# Substitutions in a minibinder against NTF2-related export protein 2

The binder covers a patch of strands and adjoining loops on NTF2-related export protein 2 from Orchesella cincta, where nonpolar side chains lie among charged ones. It has 70 residues and meets this surface with its first and third helices.

Target sequence: MDCNEGNAEMTTLTPMQLPADSSLDENANNQVLPQCSTTSQDEALKVAETFCKTYYETVQKKPHLVSQLYLDTPVMIWDGNPILNQQQIQSFFEQLPSLTFSLMALDCHPASALAVGSRKTFFIKAAGLYRVSGPGSQKQFTQDIVLTADGNKYKIAVDTFRTKHPE

Starting binder: MSSSSEAVKEALARRLERLNNSKLSEEELDEMYDEFLEFREEYKDDPEMTKFFKSVMIAFALFAYEQFSQ

Predicted starting complex, target first:
């Protein structure tokens, strides 16, 4: 359950494993006291995979429920369009054309307890292709999600979504 | 209800997006943090903005931490 470098193989950025996430851990390499940060990469990856599967299925099939995946007032920007409260989020997703997503890369980093306190929080980077229903071509997207625990559920605190659209 | 608070939310979201997409210097991070605190104080009587700043501060902590961890 340790290394899932295959996934953190850096979806795209660092071709080699690099600086791994845990390079700072190895810096201390030890230590006795700090077992406080226990979220493993394996746990983080499972959270990200499960959440993203639910998220993209919900966007595609149940757009009226997507807003429930967000905190009450997240930071949300889609292609430069800020969407800044639950009513706007719900309307935005209900007005989207039907889309299909193909997720091609997924990276997730758990936050240490020192950075965000005791609330489990994950930084997810997703990338892939999407297509509008009908005779459309596929387009690229990237999406950065900050996912944080809210009660017994994970919800989106921050969402930035970009399509690759040269025009 | 488009208002100046929406413009502020957008401006802050763009700063967070820059932090997520670029490495910033420590001075730039400190300035961004101070700006977030100033805006949070300025809008402390607005319940929607208060909730928004909770998300902003979470995002800032994580995006800044990731720059340090790399």
């Amino acid at each position: 359950m340790d290394c899932n470098e295959g996934n953190a193989e850096m979806t795209t950025l660092t071709p080699m494993q690099l600086p791994a996430d845990s390079s700072l851990d190895e810096n201390a390499n030890n230590q006795v006291l700090p077992q406080c940060s226990t979220t493993s990469q394996d746990e983080a990856l499972k959270v990200a995979e499960t959440f993203c599967k639910t998220y993209y299925e919900t966007v595609q099939k149940k757009p009226h429920l997507v807003s429930q995946l967000y905190l009450d007032t997240p930071v949300m920007i889609w292609d430069g369009n800020p969407i800044l409260n639950q009513q706007q989020i719900q309307s935005f997703f209900e007005q989207l054309p039907s889309l299909t997503f193909s997720l091609m890369a997924l990276d997730c980093h758990p936050a240490s307890a020192l950075a965000v306190g005791s609330r489990k929080t994950f930084f997810i980077k997703a990338a892939g292709l999407y297509r509008v229903s009908g005779p459309g071509s596929q387009k690229q997207f990237t999406q950065d999600i900050v996912l944080t625990a809210d009660g017994n559920k994970y919800k989106i605190a921050v969402d930035t979504f970009r399509t690759k659209h040269p025009e | 209800m488009s208002s100046s608070s929406e413009a502020v939310k957008e401006a802050l979201a763009r700063r967070l997006e820059r932090l997520n997409n670029s490495k910033l210097s420590e001075e730039e991070l400190d300035e961004m943090y101070d700006e977030f605190l100033e805006f949070r104080e300025e809008y402390k009587d607005d319940p929607e903005m208060t909730k928004f700043f909770k998300s902003v501060m979470i995002a800032f902590a994580l995006f800044a931490y990731e720059q340090f961890s790399q």

All structures and binding outcomes here are computed, not measured in the lab. Each mutant is made from, and compared with, the current lead, initially the starting binder. Every substitution is in the binder.

## Lysine 51 to valine

Lys51, in the third helix, forms a salt bridge with target Asp72 and a backbone hydrogen bond to Thr73. With valine here, the predicted hold on the target loosens. No reliable pose emerges, but valine cannot supply the salt bridge, a plausible cause.

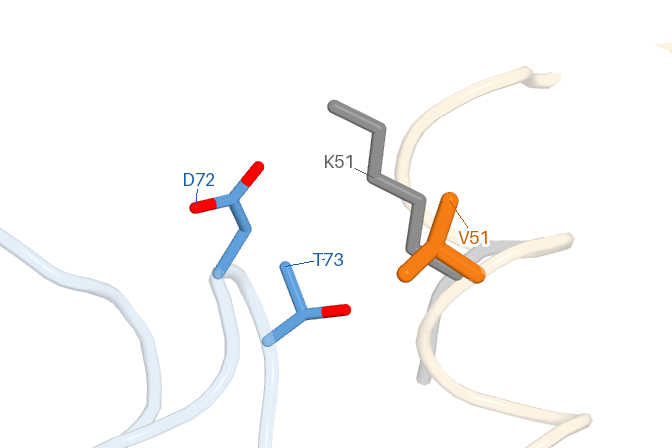
Lysine 51 to valine beside target Asp72 and Thr73, with the old side chain gray, the new one orange and target residues blue. In every panel, a dashed line is a polar contact in that particular model; the description keeps to bonds found in a majority of the models.

## Isoleucine 58 to leucine

Ile58, in the third helix, only grazes target Arg119, Thr121 and Val146. With leucine, the binder is expected to bind more tightly, and this mutant becomes the current lead. Leu58 rests against Val146, perhaps because branching farther from the backbone suits that surface. The pose shifts, bringing binder Phe63 onto target Thr160 and costing some first-helix contacts.

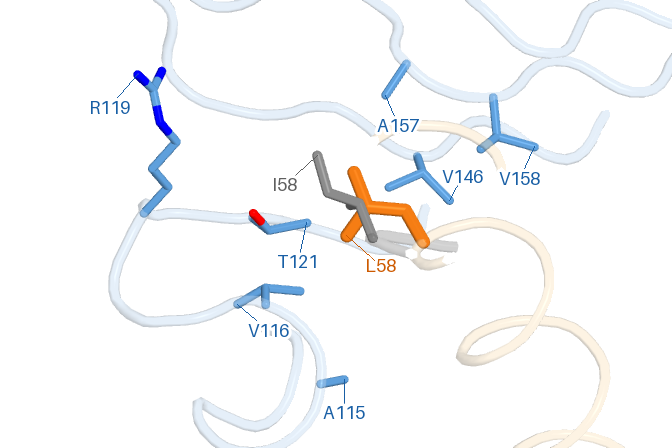
Isoleucine 58 to leucine among target residues including Val116, Thr121 and Val146.

## Leucine 16 to glutamine

Leu16, in the first helix, lies against target Val75. With glutamine, the prediction is that the binder may well bind just as before, and the lead stands. Gln16 finds no consistent partner and the pose is different, so this is weak evidence that the original interface tolerates it.

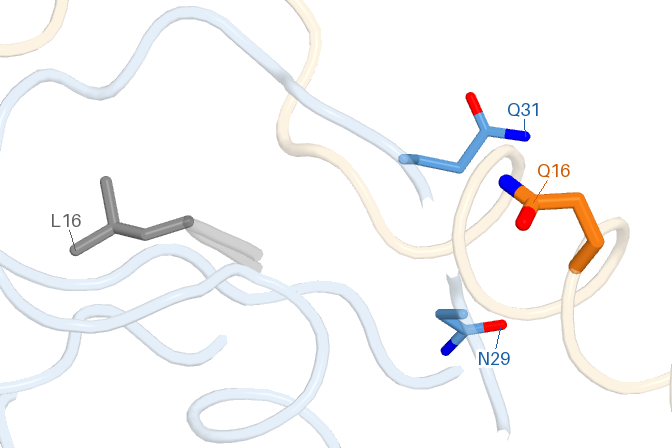
Leucine 16 to glutamine near target Asn29 and Gln31, with the old binder laid onto the new pose.

## Asparagine 20 to threonine

Asn20, in the first helix, brushes target Asp144, Thr160 and Arg162. Set against the current lead, the threonine mutant shows inferior predicted binding. Thr20 packs against Thr160, while binder Ser55 leaves target Pro74. Threonine's branch near the backbone may sit poorly in this helix.

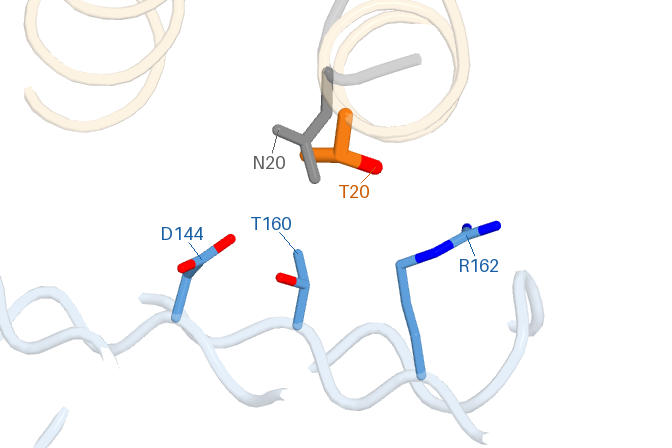
Asparagine 20 to threonine beside target Asp144, Thr160 and Arg162.

## Lysine 9 to asparagine and glutamate 10 to aspartate

Both first-helix residues touch target Leu84, and Lys9 hydrogen-bonds to its backbone. On this prediction, asparagine and aspartate together would make binding weaker. The pose is uncertain. Both are shorter and less inclined to form helix, but neither can be blamed alone.

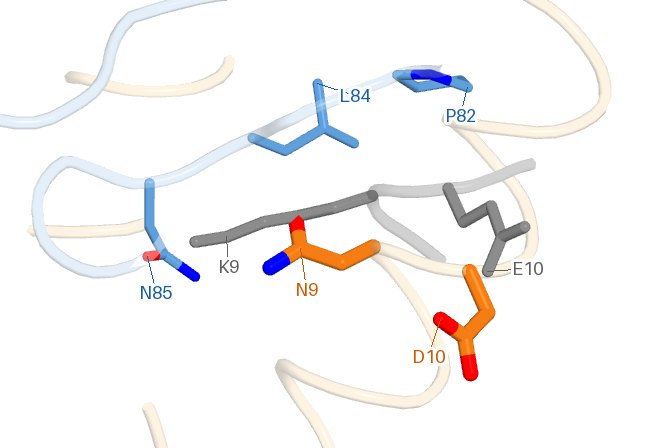
Lysine 9 to asparagine and glutamate 10 to aspartate near target Pro82, Leu84 and Asn85.

## Arginine 14 to tryptophan and leucine 62 to aspartate

Arg14, in the first helix, leans on target Pro82, and Leu62, in the third, on Phe123 and Val146. Following the pair of substitutions, the modelled complex is far less stable, with no dependable pose. A negative charge on that nonpolar patch, close to target Asp144, is probably costly, though the tryptophan may contribute.

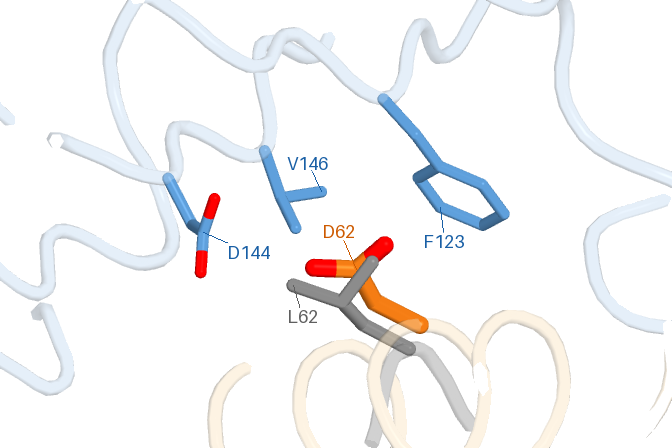
Leucine 62 to aspartate beside target Phe123, Asp144 and Val146.

## Lysine 51 to tyrosine and leucine 62 to methionine

Lys51 pairs with target Asp72, and Leu62 touches Phe123 and Val146. With tyrosine and methionine, the computed hold loosens. Met62 keeps both contacts and adds target Asp144, whereas Tyr51 merely skims the Asp72 loop. The lost salt bridge is a likely factor, as with valine, although methionine is not tested alone.

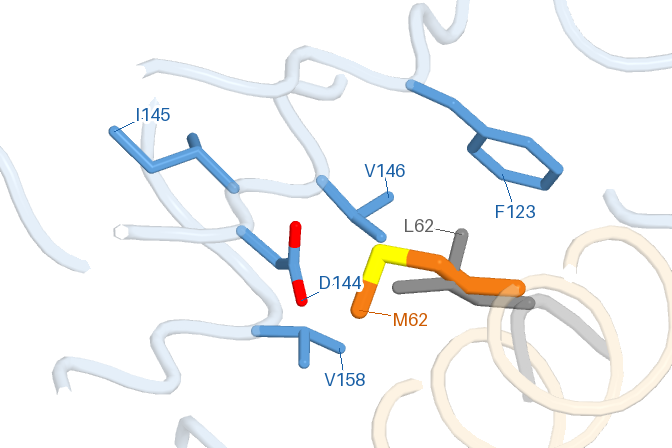
Leucine 62 to methionine among target residues including Phe123, Asp144 and Val146.

## Glutamate 66 to isoleucine

Glu66, late in the third helix, forms a salt bridge with target Lys125. With isoleucine, the binder is expected to bind more tightly, and this mutant becomes the current lead. Ile66 lies against target Asp144, binder Ala61 and Tyr65 settle onto target Phe123, and Tyr65 also reaches His109. Removing a negative charge near Asp144 may outweigh losing the salt bridge.

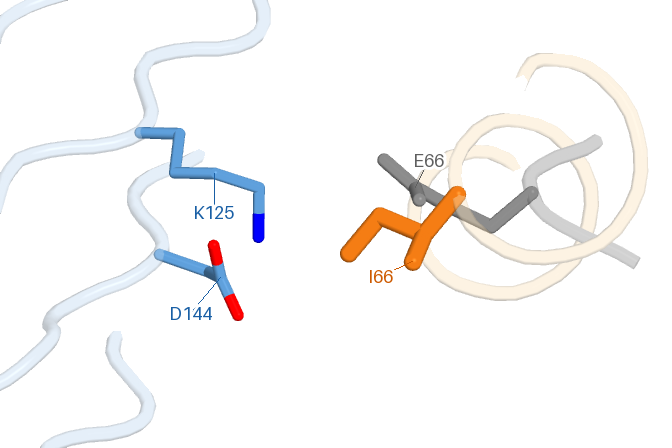
Glutamate 66 to isoleucine beside target Lys125 and Asp144.

## Isoleucine 66 to leucine

Ile66 contacts target Asp144. With leucine, the binder may well bind just as before in the prediction, so isoleucine stays. Leu66 only grazes target Lys125 and Asp144, suggesting that shedding the glutamate matters more than exact packing.

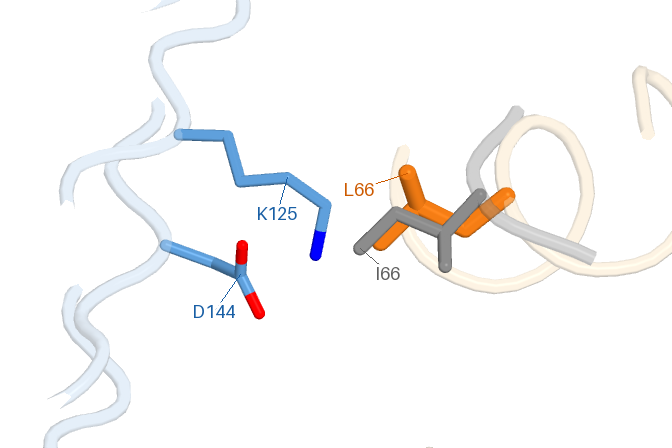
Isoleucine 66 to leucine beside target Lys125 and Asp144.

## Phenylalanine 63 to threonine

Phe63, in the third helix, has no persistent target contact in the current lead. Against that lead, the threonine mutant's predicted binding is far inferior, and no reliable pose is found. Direct contacts do not explain this; the ring may support the binder's own fold.

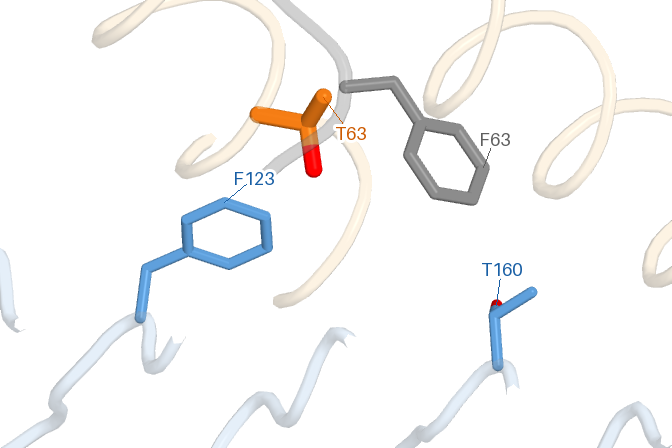
Phenylalanine 63 to threonine near target Phe123 and Thr160.

## Lysine 54 to histidine and leucine 62 to valine

Lys54, in the third helix, has no regular partner, while Leu62 meets target Phe123, Asp144 and Val146. On this prediction, histidine and valine would make binding much weaker. His54 brushes target Arg119, Val62 misses Asp144, and the pose shifts, breaking binder Lys51's salt bridge. Valine may be too short, though its effect is not isolated.

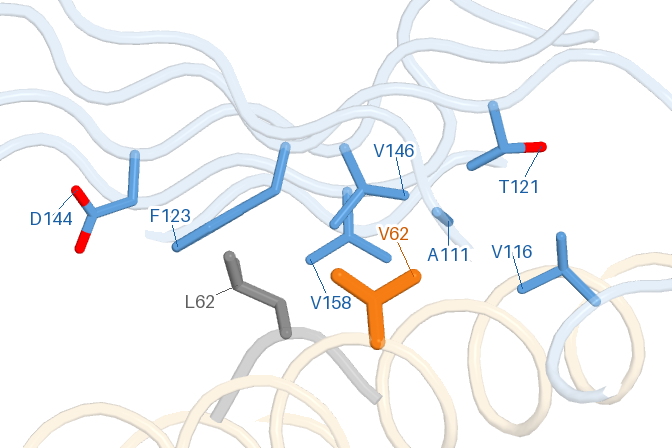
Leucine 62 to valine among target residues including Phe123, Val146 and Val158.

## Lysine 9 to serine and asparagine 20 to serine

Lys9 hydrogen-bonds to the backbone of target Leu84, and Asn20 now bonds to Thr160. Following both substitutions, the modelled complex is about equally stable, and the lead stands. Ser9 hardly reaches Leu84, while Ser20 hydrogen-bonds to target Arg162. Either both are tolerated or their effects offset.

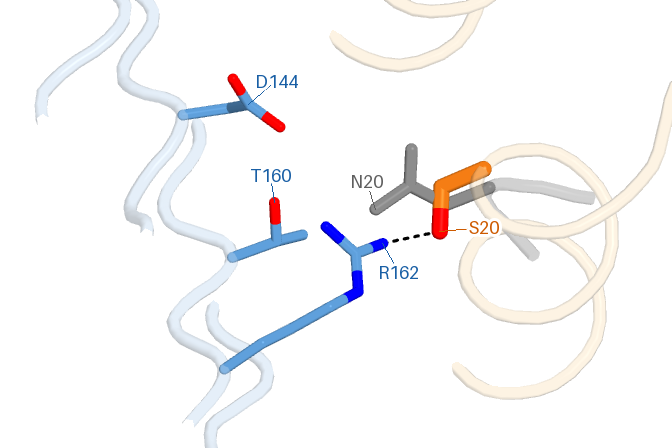
Asparagine 20 to serine beside target Asp144, Thr160 and Arg162.

## Glutamate 10 to leucine and leucine 62 to isoleucine

Glu10 touches target Leu84, and Leu62 meets Phe123, Asp144 and Val146. With leucine and isoleucine respectively, the predicted hold loosens sharply. In a shifted pose, Leu10 moves to target Pro82, and Ile62 trades Asp144 for Ala111 and Val116. Like valine, isoleucine branches near the backbone and may seat the helix differently, but Leu10 could share the responsibility.

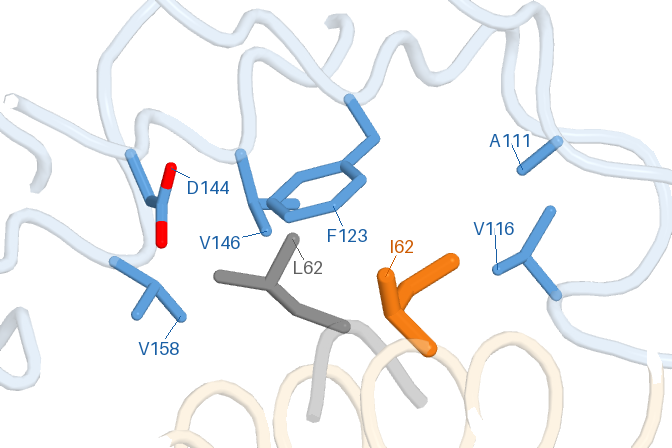
Leucine 62 to isoleucine among target residues including Ala111, Val116, Phe123 and Val146.

## Serine 55 to asparagine

Ser55, in the third helix, touches target Pro74 and hydrogen-bonds to the Thr73 backbone. With asparagine, the binder is expected to bind less tightly. Asn55 keeps that bond but swaps Pro74 for target Ala157, and binder Lys51 loses its backbone bond to Thr73. The larger side chain probably crowds this loop.

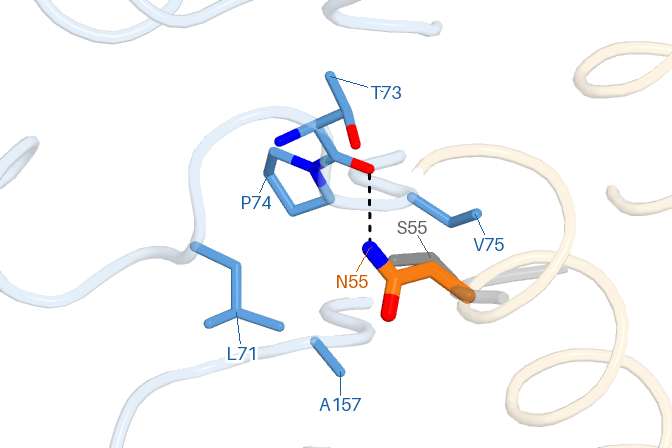
Serine 55 to asparagine among target residues including Thr73, Pro74 and Ala157.

## Alanine 13 to methionine and tyrosine 65 to aspartate

Ala13, in the first helix, touches target Pro82, and Tyr65 covers His109 and Phe123. With methionine and aspartate, the prediction is that the binder may well bind more avidly, and this mutant becomes the current lead. Met13 spans target Val75, Met76, Pro82 and Leu84. Asp65 hydrogen-bonds to His109 and still touches Phe123, while binder Asn20 gains a bond to target Arg162. Fuller nonpolar packing, the new polar bonds or both could account for the gain.

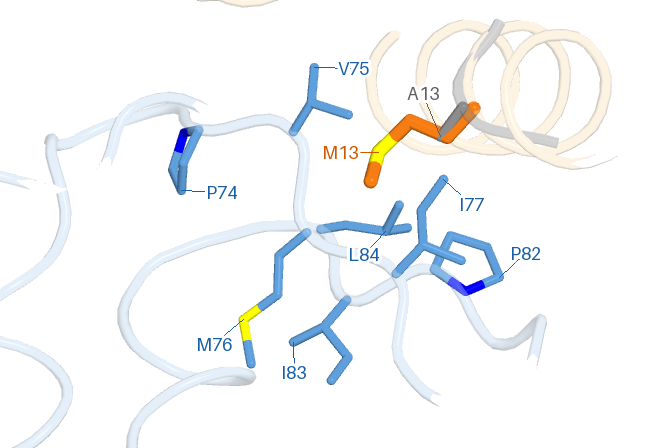
Alanine 13 to methionine among target residues including Val75, Met76, Pro82 and Leu84.

## Leucine 16 to phenylalanine

Leu16 still rests on target Val75. Set against the current lead, the phenylalanine mutant shows inferior computed binding. The ring only grazes target Val75 and Ile77, and binder Asn20 loses its bonds to target Arg162, which pairs with binder Glu17 instead. Since the similarly sized glutamine made little difference, bulk may be the problem.

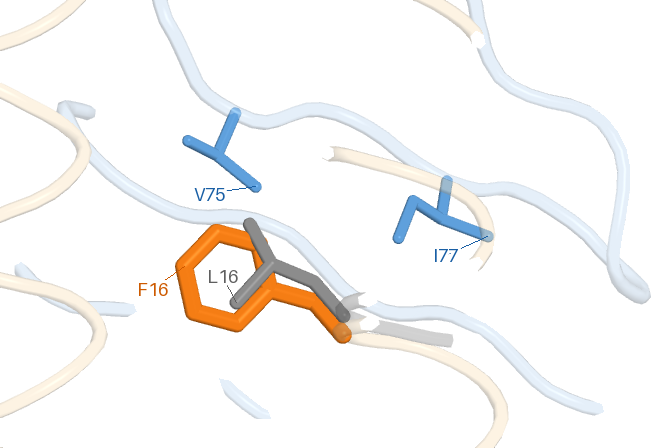
Leucine 16 to phenylalanine beside target Val75 and Ile77.

## Lysine 9 to tryptophan

Lys9 hydrogen-bonds to the backbone of target Leu84. On this prediction, tryptophan would make binding far weaker. Trp9 keeps a bond to that backbone and packs against target Thr73 and Leu84, but binder Asp65 and Ile66 lose their target contacts. The large ring may lever the far end of the interface away.

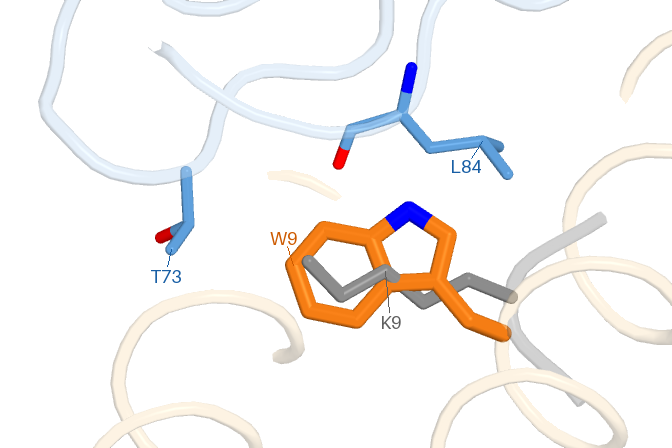
Lysine 9 to tryptophan beside target Thr73 and Leu84.

## What this target wants from a binder

The best design carries isoleucine 58 to leucine, glutamate 66 to isoleucine, alanine 13 to methionine and tyrosine 65 to aspartate. Its predicted binding is far better than the starting binder's, and its interface is modelled with confidence.

Final binder: MSSSSEAVKEALMRRLERLNNSKLSEEELDEMYDEFLEFREEYKDDPEMTKFFKSVMLAFALFADIQFSQ

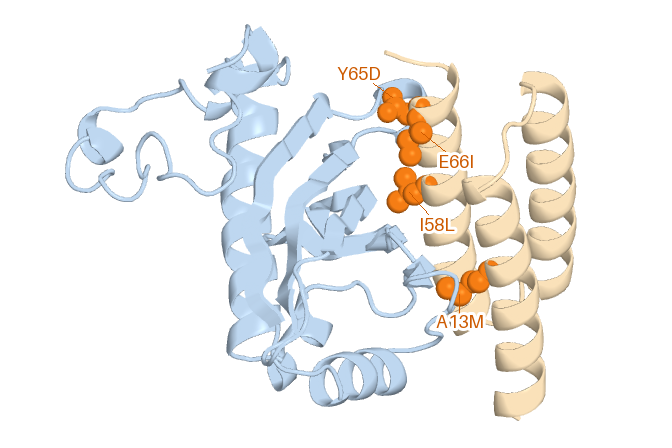
The final complex, with the target pale blue, the binder pale orange and side chains that differ from the start as orange spheres.

On the binder's third helix, the predictions favor leucines at 58 and 62 over the nonpolar patch around target Val146. Every replacement of Leu62 fares worse, though always alongside another substitution. They also favor Lys51 opposite target Asp72, a small serine at 55 against the Thr73 loop, phenylalanine at 63, and isoleucine or leucine at 66 near target Asp144.

On the first helix, they favor methionine at 13 across target Val75 to Leu84, supported only in combination with aspartate at 65 facing target His109. Position 20 suits asparagine, or possibly serine, within hydrogen-bonding reach of target Arg162.

The predictions argue against large rings at binder positions 9 and 16, threonine at 20 or 63, asparagine at 55, glutamate at 66 and loss of the positive charge at 51. They favor a fit that keeps both helices seated, since new contacts at one end can come with losses at the other.